# Tuning a nanobody against a bacterial nucleotidyltransferase family protein

The target is a bacterial nucleotidyltransferase family protein: MTGGEKKDFADFIAALNAQGVEYVIVGGYAVVFHGHVRFTKDIDILVRPTPRNAKRLMSALKGFGFGGLGLKESDVRPGNIIQLGRPPNRIDLLMSIDGVDADAAWDERVMGSFLGQTAGFLSKERLIENKKATGRTQDRADAEALERE

Starting nanobody, numbered sequentially along the chain: QVQLVESGGGLVQPGGSLRLSCAASGFTLDDAVLAWFRQAPGKEREGVSWLIVIYELTTYVDSVKDRFTISRHNANNTVYLQMNMLKPEDTAIYYCAASTKPPKNLRSEDGYYWGQGTQVTVSS

Predicted starting complex, target first:
Amino acid sequence: MTGGEKKDFADFIAALNAQGVEYVIVGGYAVVFHGHVRFTKDIDILVRPTPRNAKRLMSALKGFGFGGLGLKESDVRPGNIIQLGRPPNRIDLLMSIDGVDADAAWDERVMGSFLGQTAGFLSKERLIENKKATGRTQDRADAEALERE
Amino acid sequence: QVQLVESGGGLVQPGGSLRLSCAASGFTLDDAVLAWFRQAPGKEREGVSWLIVIYELTTYVDSVKDRFTISRHNANNTVYLQMNMLKPEDTAIYYCAASTKPPKNLRSEDGYYWGQGTQVTVSS
């Protein structure tokens, strides 16, 4: 992650916070947050797919400079994914994750910081459930590492 | 060589606040994991808070979340632990710890350098 990419991602998280977007950091950075340090590059964010939150997300995207991308409130729906940035370092906005209810993920989130910004992370218990439900080789390794802690 | 020196401990009433400081020297912070551990009387030392510098990511043990904040000041190589809403069960010797490479398991004591510790006592 370059210094420019780090700042852009930090500014994006700040934009989500400023608009009150209800989101939870999931995936590899949540694994690191819970104590299992491994390489990860994409930032995975679960966004609650409610009409109110869709409006907040669109406001955050517009304020960050993504207003011209043609994204609409209707893109914030269960099962959808919005990908921002370019490989190898991108942000995935997920509207659902395997094995975990989005409301439970939000309600049980654990607060920390990421890239100097306050952020909520998927709870350890829900992250283990998510990894087991997804079930790929890395996901099983992550679940095992998290359970030993 | 790597040295970590804690300060800021003391006696405080329940509900009070303290800020612990840790002066670090002898290593580059860029890829470090900075941490606070504590050892209560008669208990094993346990992790409290971690800062993974490269990600600017902080994490905490459940018992202190929303009350404790780890931070650093890069210009003077100082690590801080801000402790708010202190409870009697927070009474312990607090140790600053640092790893010059991220350990695979943050909560394991393996791979850390240690300070001498500073006493925090939460009592009426």

All structures and binding changes here are computational predictions, not measurements.

## CDR2 and the neighboring CDR3 loop

Mutating binder threonine 59 to methionine and leucine 106 to tyrosine sharply decreases predicted affinity relative to the starting design. Thr59 rests against target Phe33 and hydrogen-bonds to its backbone, while Leu106 lies against target Gly35 and Val37. The variant has no reliable docked structure. Larger side chains may crowd these spots, but their effects can't be separated.

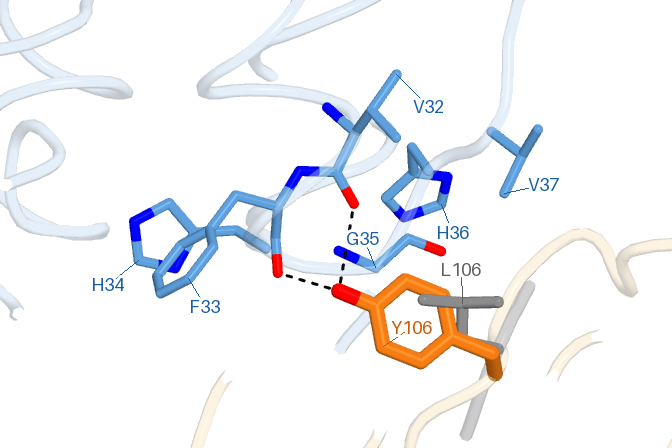
Leucine 106 to tyrosine near target Gly35 and Val37, with the old side chain gray, the new one orange and target residues blue. In every panel, a dashed line is a polar contact in that particular model; the description keeps to bonds found in a majority of the models.

Changing leucine 57 to serine puts the nanobody far below the current lead, still the starting design, in predicted binding. Leu57 nestles among target Phe33, Phe114 and Phe121, and without it the model can't settle on a binding mode. A small polar side chain probably leaves this aromatic pocket unfilled.

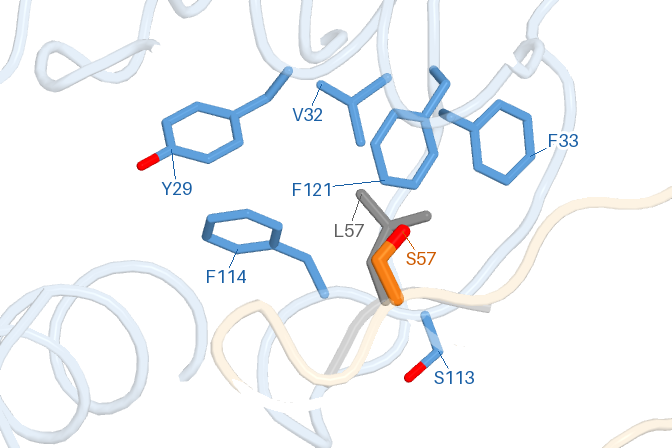
Leucine 57 to serine, with target Phe33, Phe114 and Phe121.

Introducing leucine 57 to aspartate and proline 102 to serine greatly lowers expected affinity. Again the docking is uncertain. Pro102 only grazes target Val37, so I suspect mainly the aspartate, since burying a charge among phenylalanines is costly.

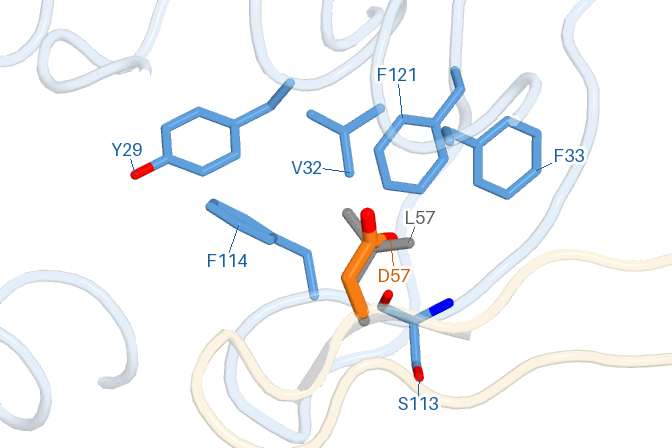
Leucine 57 to aspartate, overlaid on the earlier design's pose, with target Phe33, Phe114 and Phe121.

With tyrosine 55 to aspartate and proline 103 to tryptophan, modelled affinity falls steeply. Tyr55 lies against target Tyr29 and Val32, whereas Pro103 just brushes target Val37. No trustworthy complex emerges, and either the lost ring at 55 or the added bulk at 103 could be responsible.

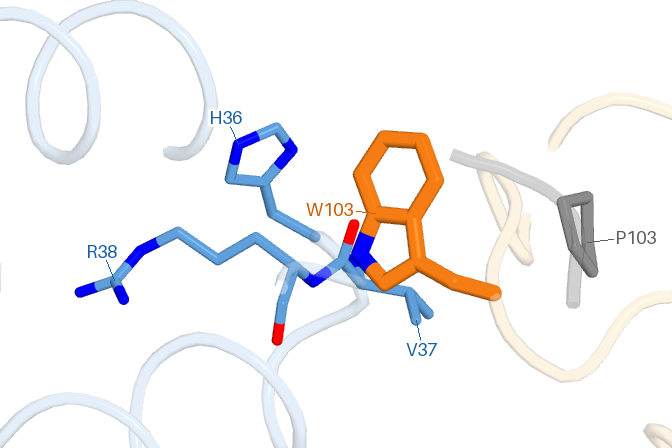
Proline 103 to tryptophan, overlaid on the earlier design's pose, with target His36, Val37 and Arg38.

## CDR3 along the target's Val37 loop

Proline 102 to leucine with lysine 104 to threonine ranks above the current lead in predicted binding. Leu102 makes real contact with target Val37, and Thr104 keeps the main-chain hydrogen bond to that valine. Extra hydrophobic burial is a plausible reason, though neither mutation is tested alone. Both carry forward.

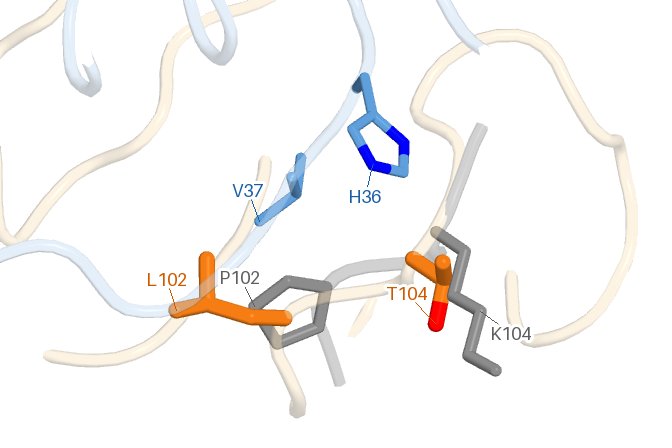
Lysine 104 to threonine and proline 102 to leucine, beside target His36 and Val37.

Introducing arginine 107 to phenylalanine leaves predicted affinity about unchanged. The arginine skims target His34, while the ring lies against target His34, Gly35 and Glu149. The added contact brings no clear benefit, so Arg107 stays.

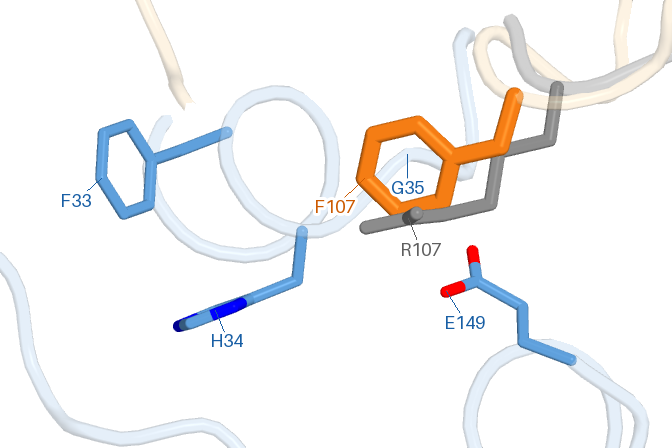
Arginine 107 to phenylalanine, with target His34, Gly35 and Glu149.

Following threonine 104 to methionine and aspartate 110 to serine, computed affinity increases. Met104 keeps the main-chain bond to target Val37 and adds nonpolar contact with it. Neither residue at binder position 110 touches the target consistently.

CDR2 also adjusts: Ile52 now meets target Val32 and Val37, and Tyr55 hydrogen-bonds to the backbone of target Arg38. Meanwhile, Glu56 loses contact with target Lys6 and Gly116, and Thr58 loses one hydrogen bond to target Ser113. Methionine looks like the more direct contributor, but both mutations enter the current lead together.

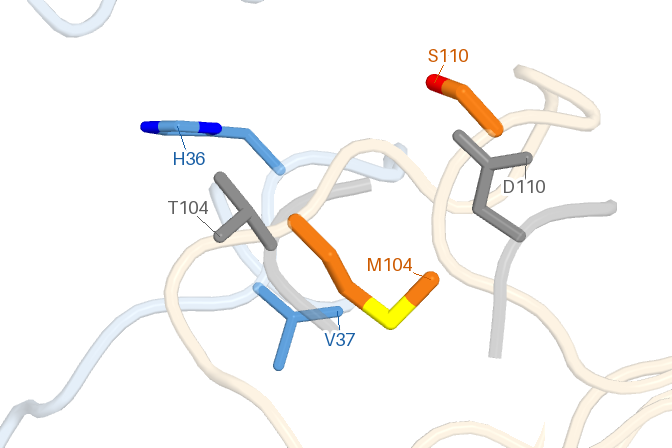
Threonine 104 to methionine and aspartate 110 to serine, with target His36 and Val37.

## Where CDR2 and CDR3 share the surface

Tyrosine 55 to leucine with arginine 107 to tyrosine lands far below the current lead in modelled binding. Leu55 still reaches target Met1 and Tyr29, but gives up Val32 and the tyrosine's hydrogen bonds to the Arg38 and Thr40 backbone. Binder Ile52, Thr59 and Leu102 lose contacts too. Tyr107 gains contact with target His34, Gly35 and Glu149, including a bond to the His34 backbone, which apparently can't compensate.

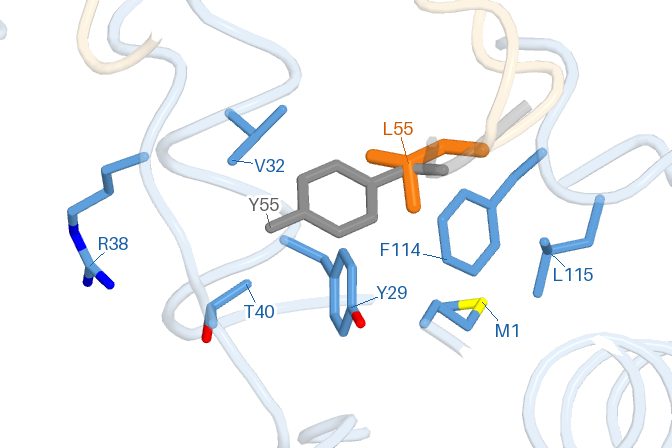
Tyrosine 55 to leucine, with target Tyr29, Val32, Arg38 and Thr40.

Introducing isoleucine 52 to leucine and leucine 106 to arginine greatly weakens predicted binding. Both original residues touch target Val37, and the model can't place the variant with any certainty. Altered branching at 52 or a long, charged side chain at 106 could upset that fit.

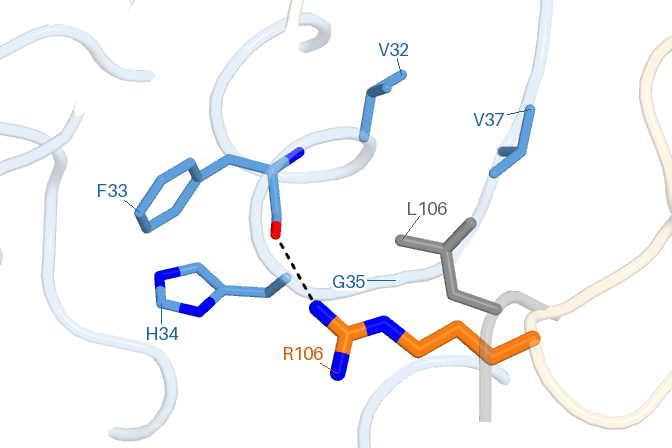
Leucine 106 to arginine, with target Gly35 and Val37.

Expected affinity after tyrosine 55 to serine and threonine 59 to isoleucine drops heavily. No dependable complex is predicted. Serine is too short to reproduce the tyrosine's contacts, and isoleucine lacks the hydroxyl that likely bonds to the backbone of target Phe33, so either could matter.

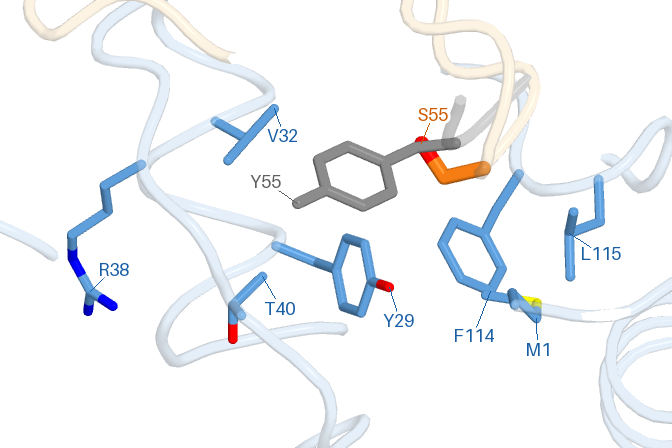
Tyrosine 55 to serine, with target Tyr29, Val32, Arg38 and Thr40.

The variant with threonine 58 to isoleucine and methionine 104 to serine sits far below the current lead in computed binding. Ile58 keeps its main-chain bond to target Ser113 and adds contact there. Ser104 gains a hydrogen bond to target His36 but loses methionine's nonpolar contact with Val37. The Ile52 contacts and the bond from Tyr55 to target Arg38 also vanish, suggesting that Met104 helps seat CDR2.

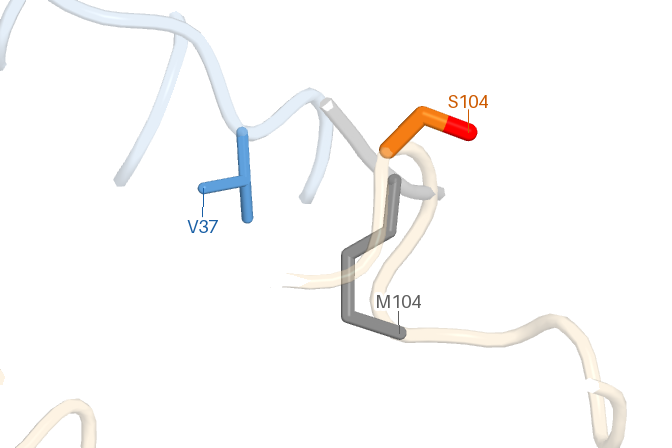
Methionine 104 to serine, beside target Val37.

## CDR2 and the edge of CDR3

Introducing tyrosine 55 to aspartate and leucine 57 to alanine sharply reduces modelled affinity. The binding mode becomes uncertain, probably because the variant both strips the ring from target Tyr29 and Val32 and underfills the phenylalanine pocket.

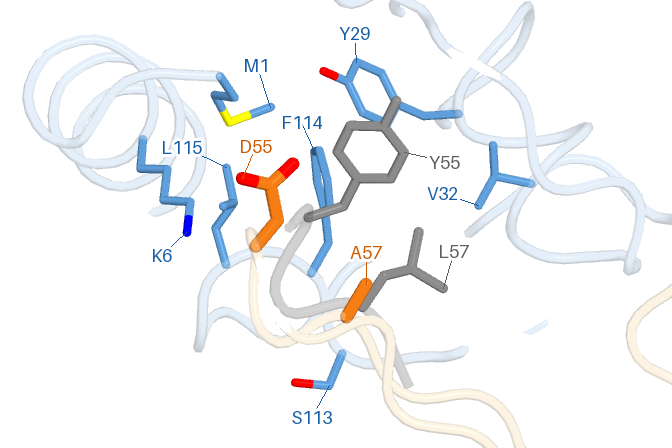
Tyrosine 55 to aspartate and leucine 57 to alanine, overlaid on the earlier design's pose, with target Tyr29, Val32 and Phe114.

With valine 53 to tryptophan and glutamate 56 to tryptophan, predicted affinity plunges. Val53 sits at the fringe near target Lys6, and Glu56 lies against target Leu115, bonded backbone to backbone. The variant has no convincing placement, perhaps because two bulky rings don't fit here.

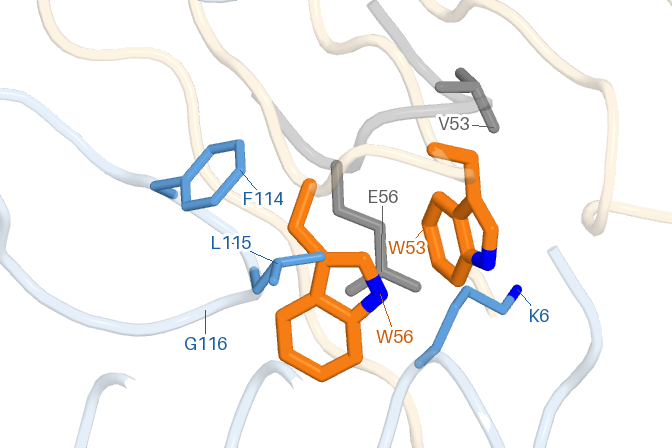
Glutamate 56 and valine 53 each to tryptophan, with target Lys6 and Leu115.

Arginine 107 to phenylalanine, now tested on the Met104/Ser110 background, ranks far below the current lead in predicted binding. Arg107 only grazes target Glu149, yet replacing it leaves no reliable docked structure. The contacts don't explain this, but a mutation that looks neutral in one background evidently needs retesting in another.

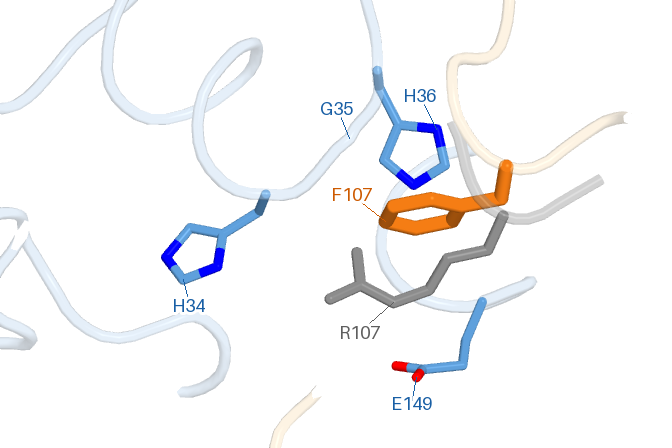
Arginine 107 to phenylalanine, with target His34, Gly35, His36 and Glu149.

Introducing tyrosine 55 to phenylalanine greatly decreases expected affinity. The ring still lies against target Tyr29 and Val32, but the Met1 contact and the hydrogen bonds to the Arg38 and Thr40 backbone are gone. Since only the hydroxyl is removed, this is the best evidence that it anchors the side chain.

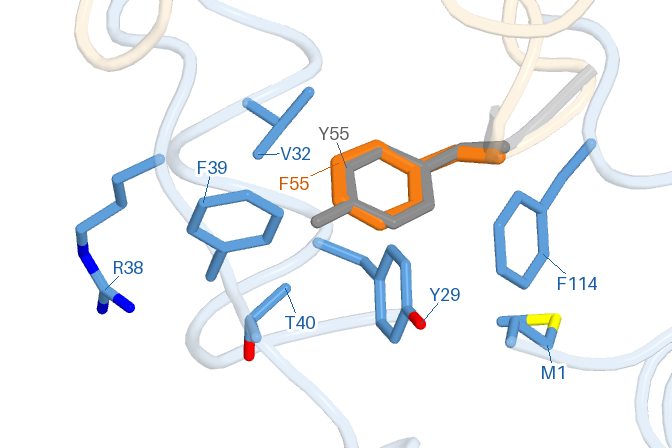
Tyrosine 55 to phenylalanine, with target Tyr29, Val32, Arg38 and Thr40.

Computed affinity following isoleucine 52 to tyrosine falls sharply. Ile52 fits against target Val32 and Val37, whereas the variant can't be docked with confidence. That spot seems sensitive to shape, and a tyrosine ring may be too large.

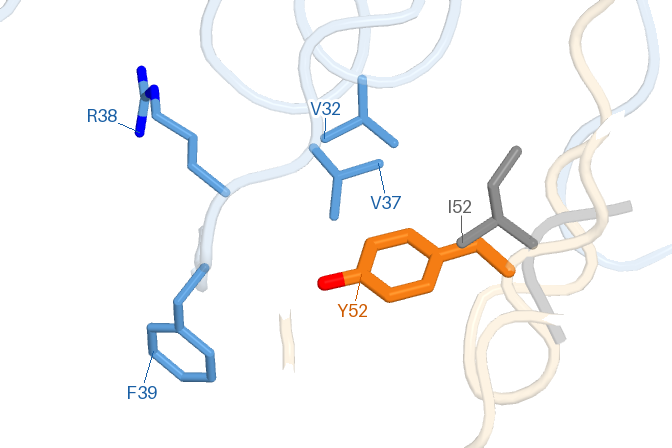
Isoleucine 52 to tyrosine, with target Val32 and Val37.

## CDR3 beside target Glu149

Asparagine 105 to serine places the nanobody above the current lead in predicted binding. Asn105 hydrogen-bonds to target Glu149 in the starting design, but in this background only brushes it, along with target Gly35 and Ala145. Ser105 restores the bond, perhaps because its short hydroxyl side chain is better positioned for the carboxylate. It carries forward.

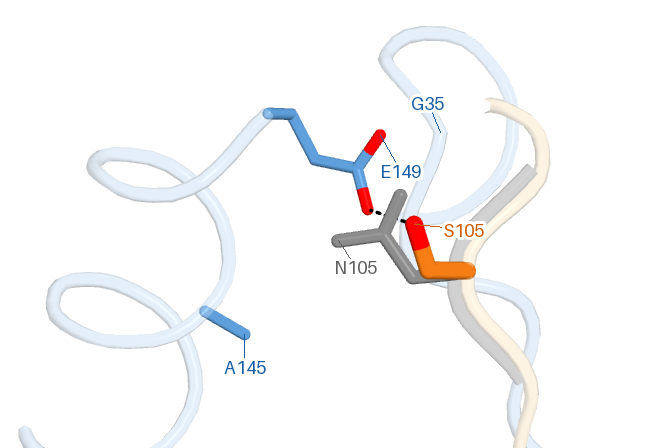
Asparagine 105 to serine, with target Gly35, Ala145 and Glu149.

Introducing methionine 104 to lysine and serine 105 to asparagine, both starting residues, greatly lowers modelled affinity. Lys104 keeps only the main-chain bond to target Val37, and Asn105 loses the bond to target Glu149. Binder Glu56 and Thr58 recover hydrogen bonds, but the Ile52 contacts and the bond from Tyr55 to target Arg38 disappear. As with Ser104, this suggests that methionine supports CDR2.

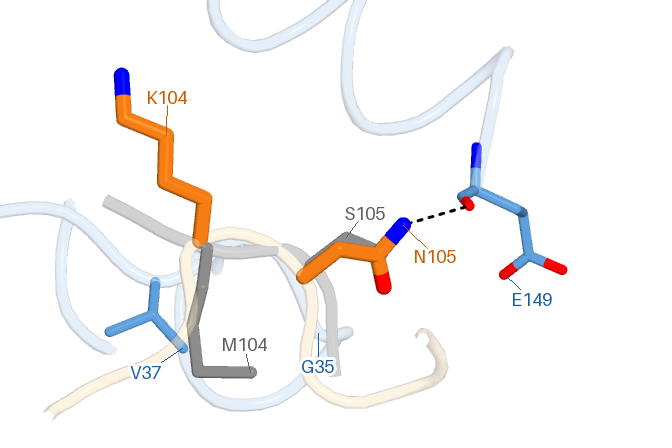
Methionine 104 to lysine and serine 105 to asparagine, with target Gly35, Val37 and Glu149.

## The whole interface

The best design carries proline 102 to leucine, lysine 104 to methionine, asparagine 105 to serine and aspartate 110 to serine. It has a confidently modelled interface and is predicted to bind far better than the start.

Its sequence is: QVQLVESGGGLVQPGGSLRLSCAASGFTLDDAVLAWFRQAPGKEREGVSWLIVIYELTTYVDSVKDRFTISRHNANNTVYLQMNMLKPEDTAIYYCAASTKLPMSLRSESGYYWGQGTQVTVSS

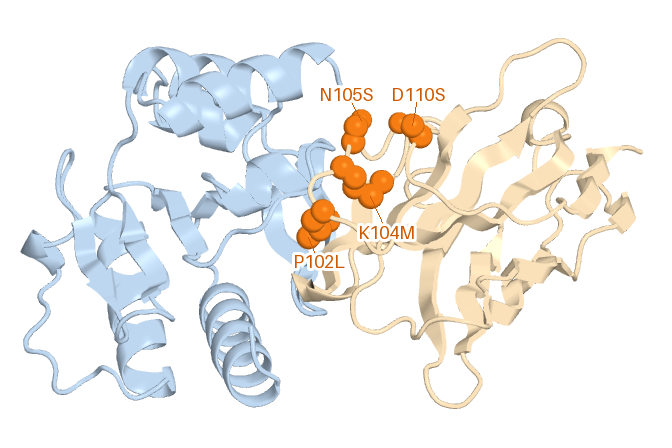
The final complex, with the target pale blue, the binder pale orange and side chains that differ from the start as orange spheres.

In CDR2, the predictions favor Leu57 in the target's Phe33/Phe114/Phe121 pocket, and Tyr55 with its ring against target Tyr29 and Val32 and its hydroxyl reaching the Arg38 and Thr40 backbone. Compact, branched Ile52 suits target Val32 and Val37. Thr59 also appears worth keeping beside target Phe33, although it is only changed in pairs.

In CDR3, they favor nonpolar Leu102, Met104 and Leu106 around target Val37, plus a small hydrogen-bond donor at 105 for target Glu149. Main-chain bonds from binder positions 56, 58, 104 and 106 to target Leu115, Ser113, Val37 and Gly35, respectively, tie both loops down.

The predictions argue against small or charged residues at binder position 57, losing the hydroxyl at 55, and tyrosine at 52. Aromatics at 107 can add contacts but show no predicted gain. Paired mutations also caution, less firmly, against serine or lysine at 104 and extra bulk at 53, 56, 103 and 106.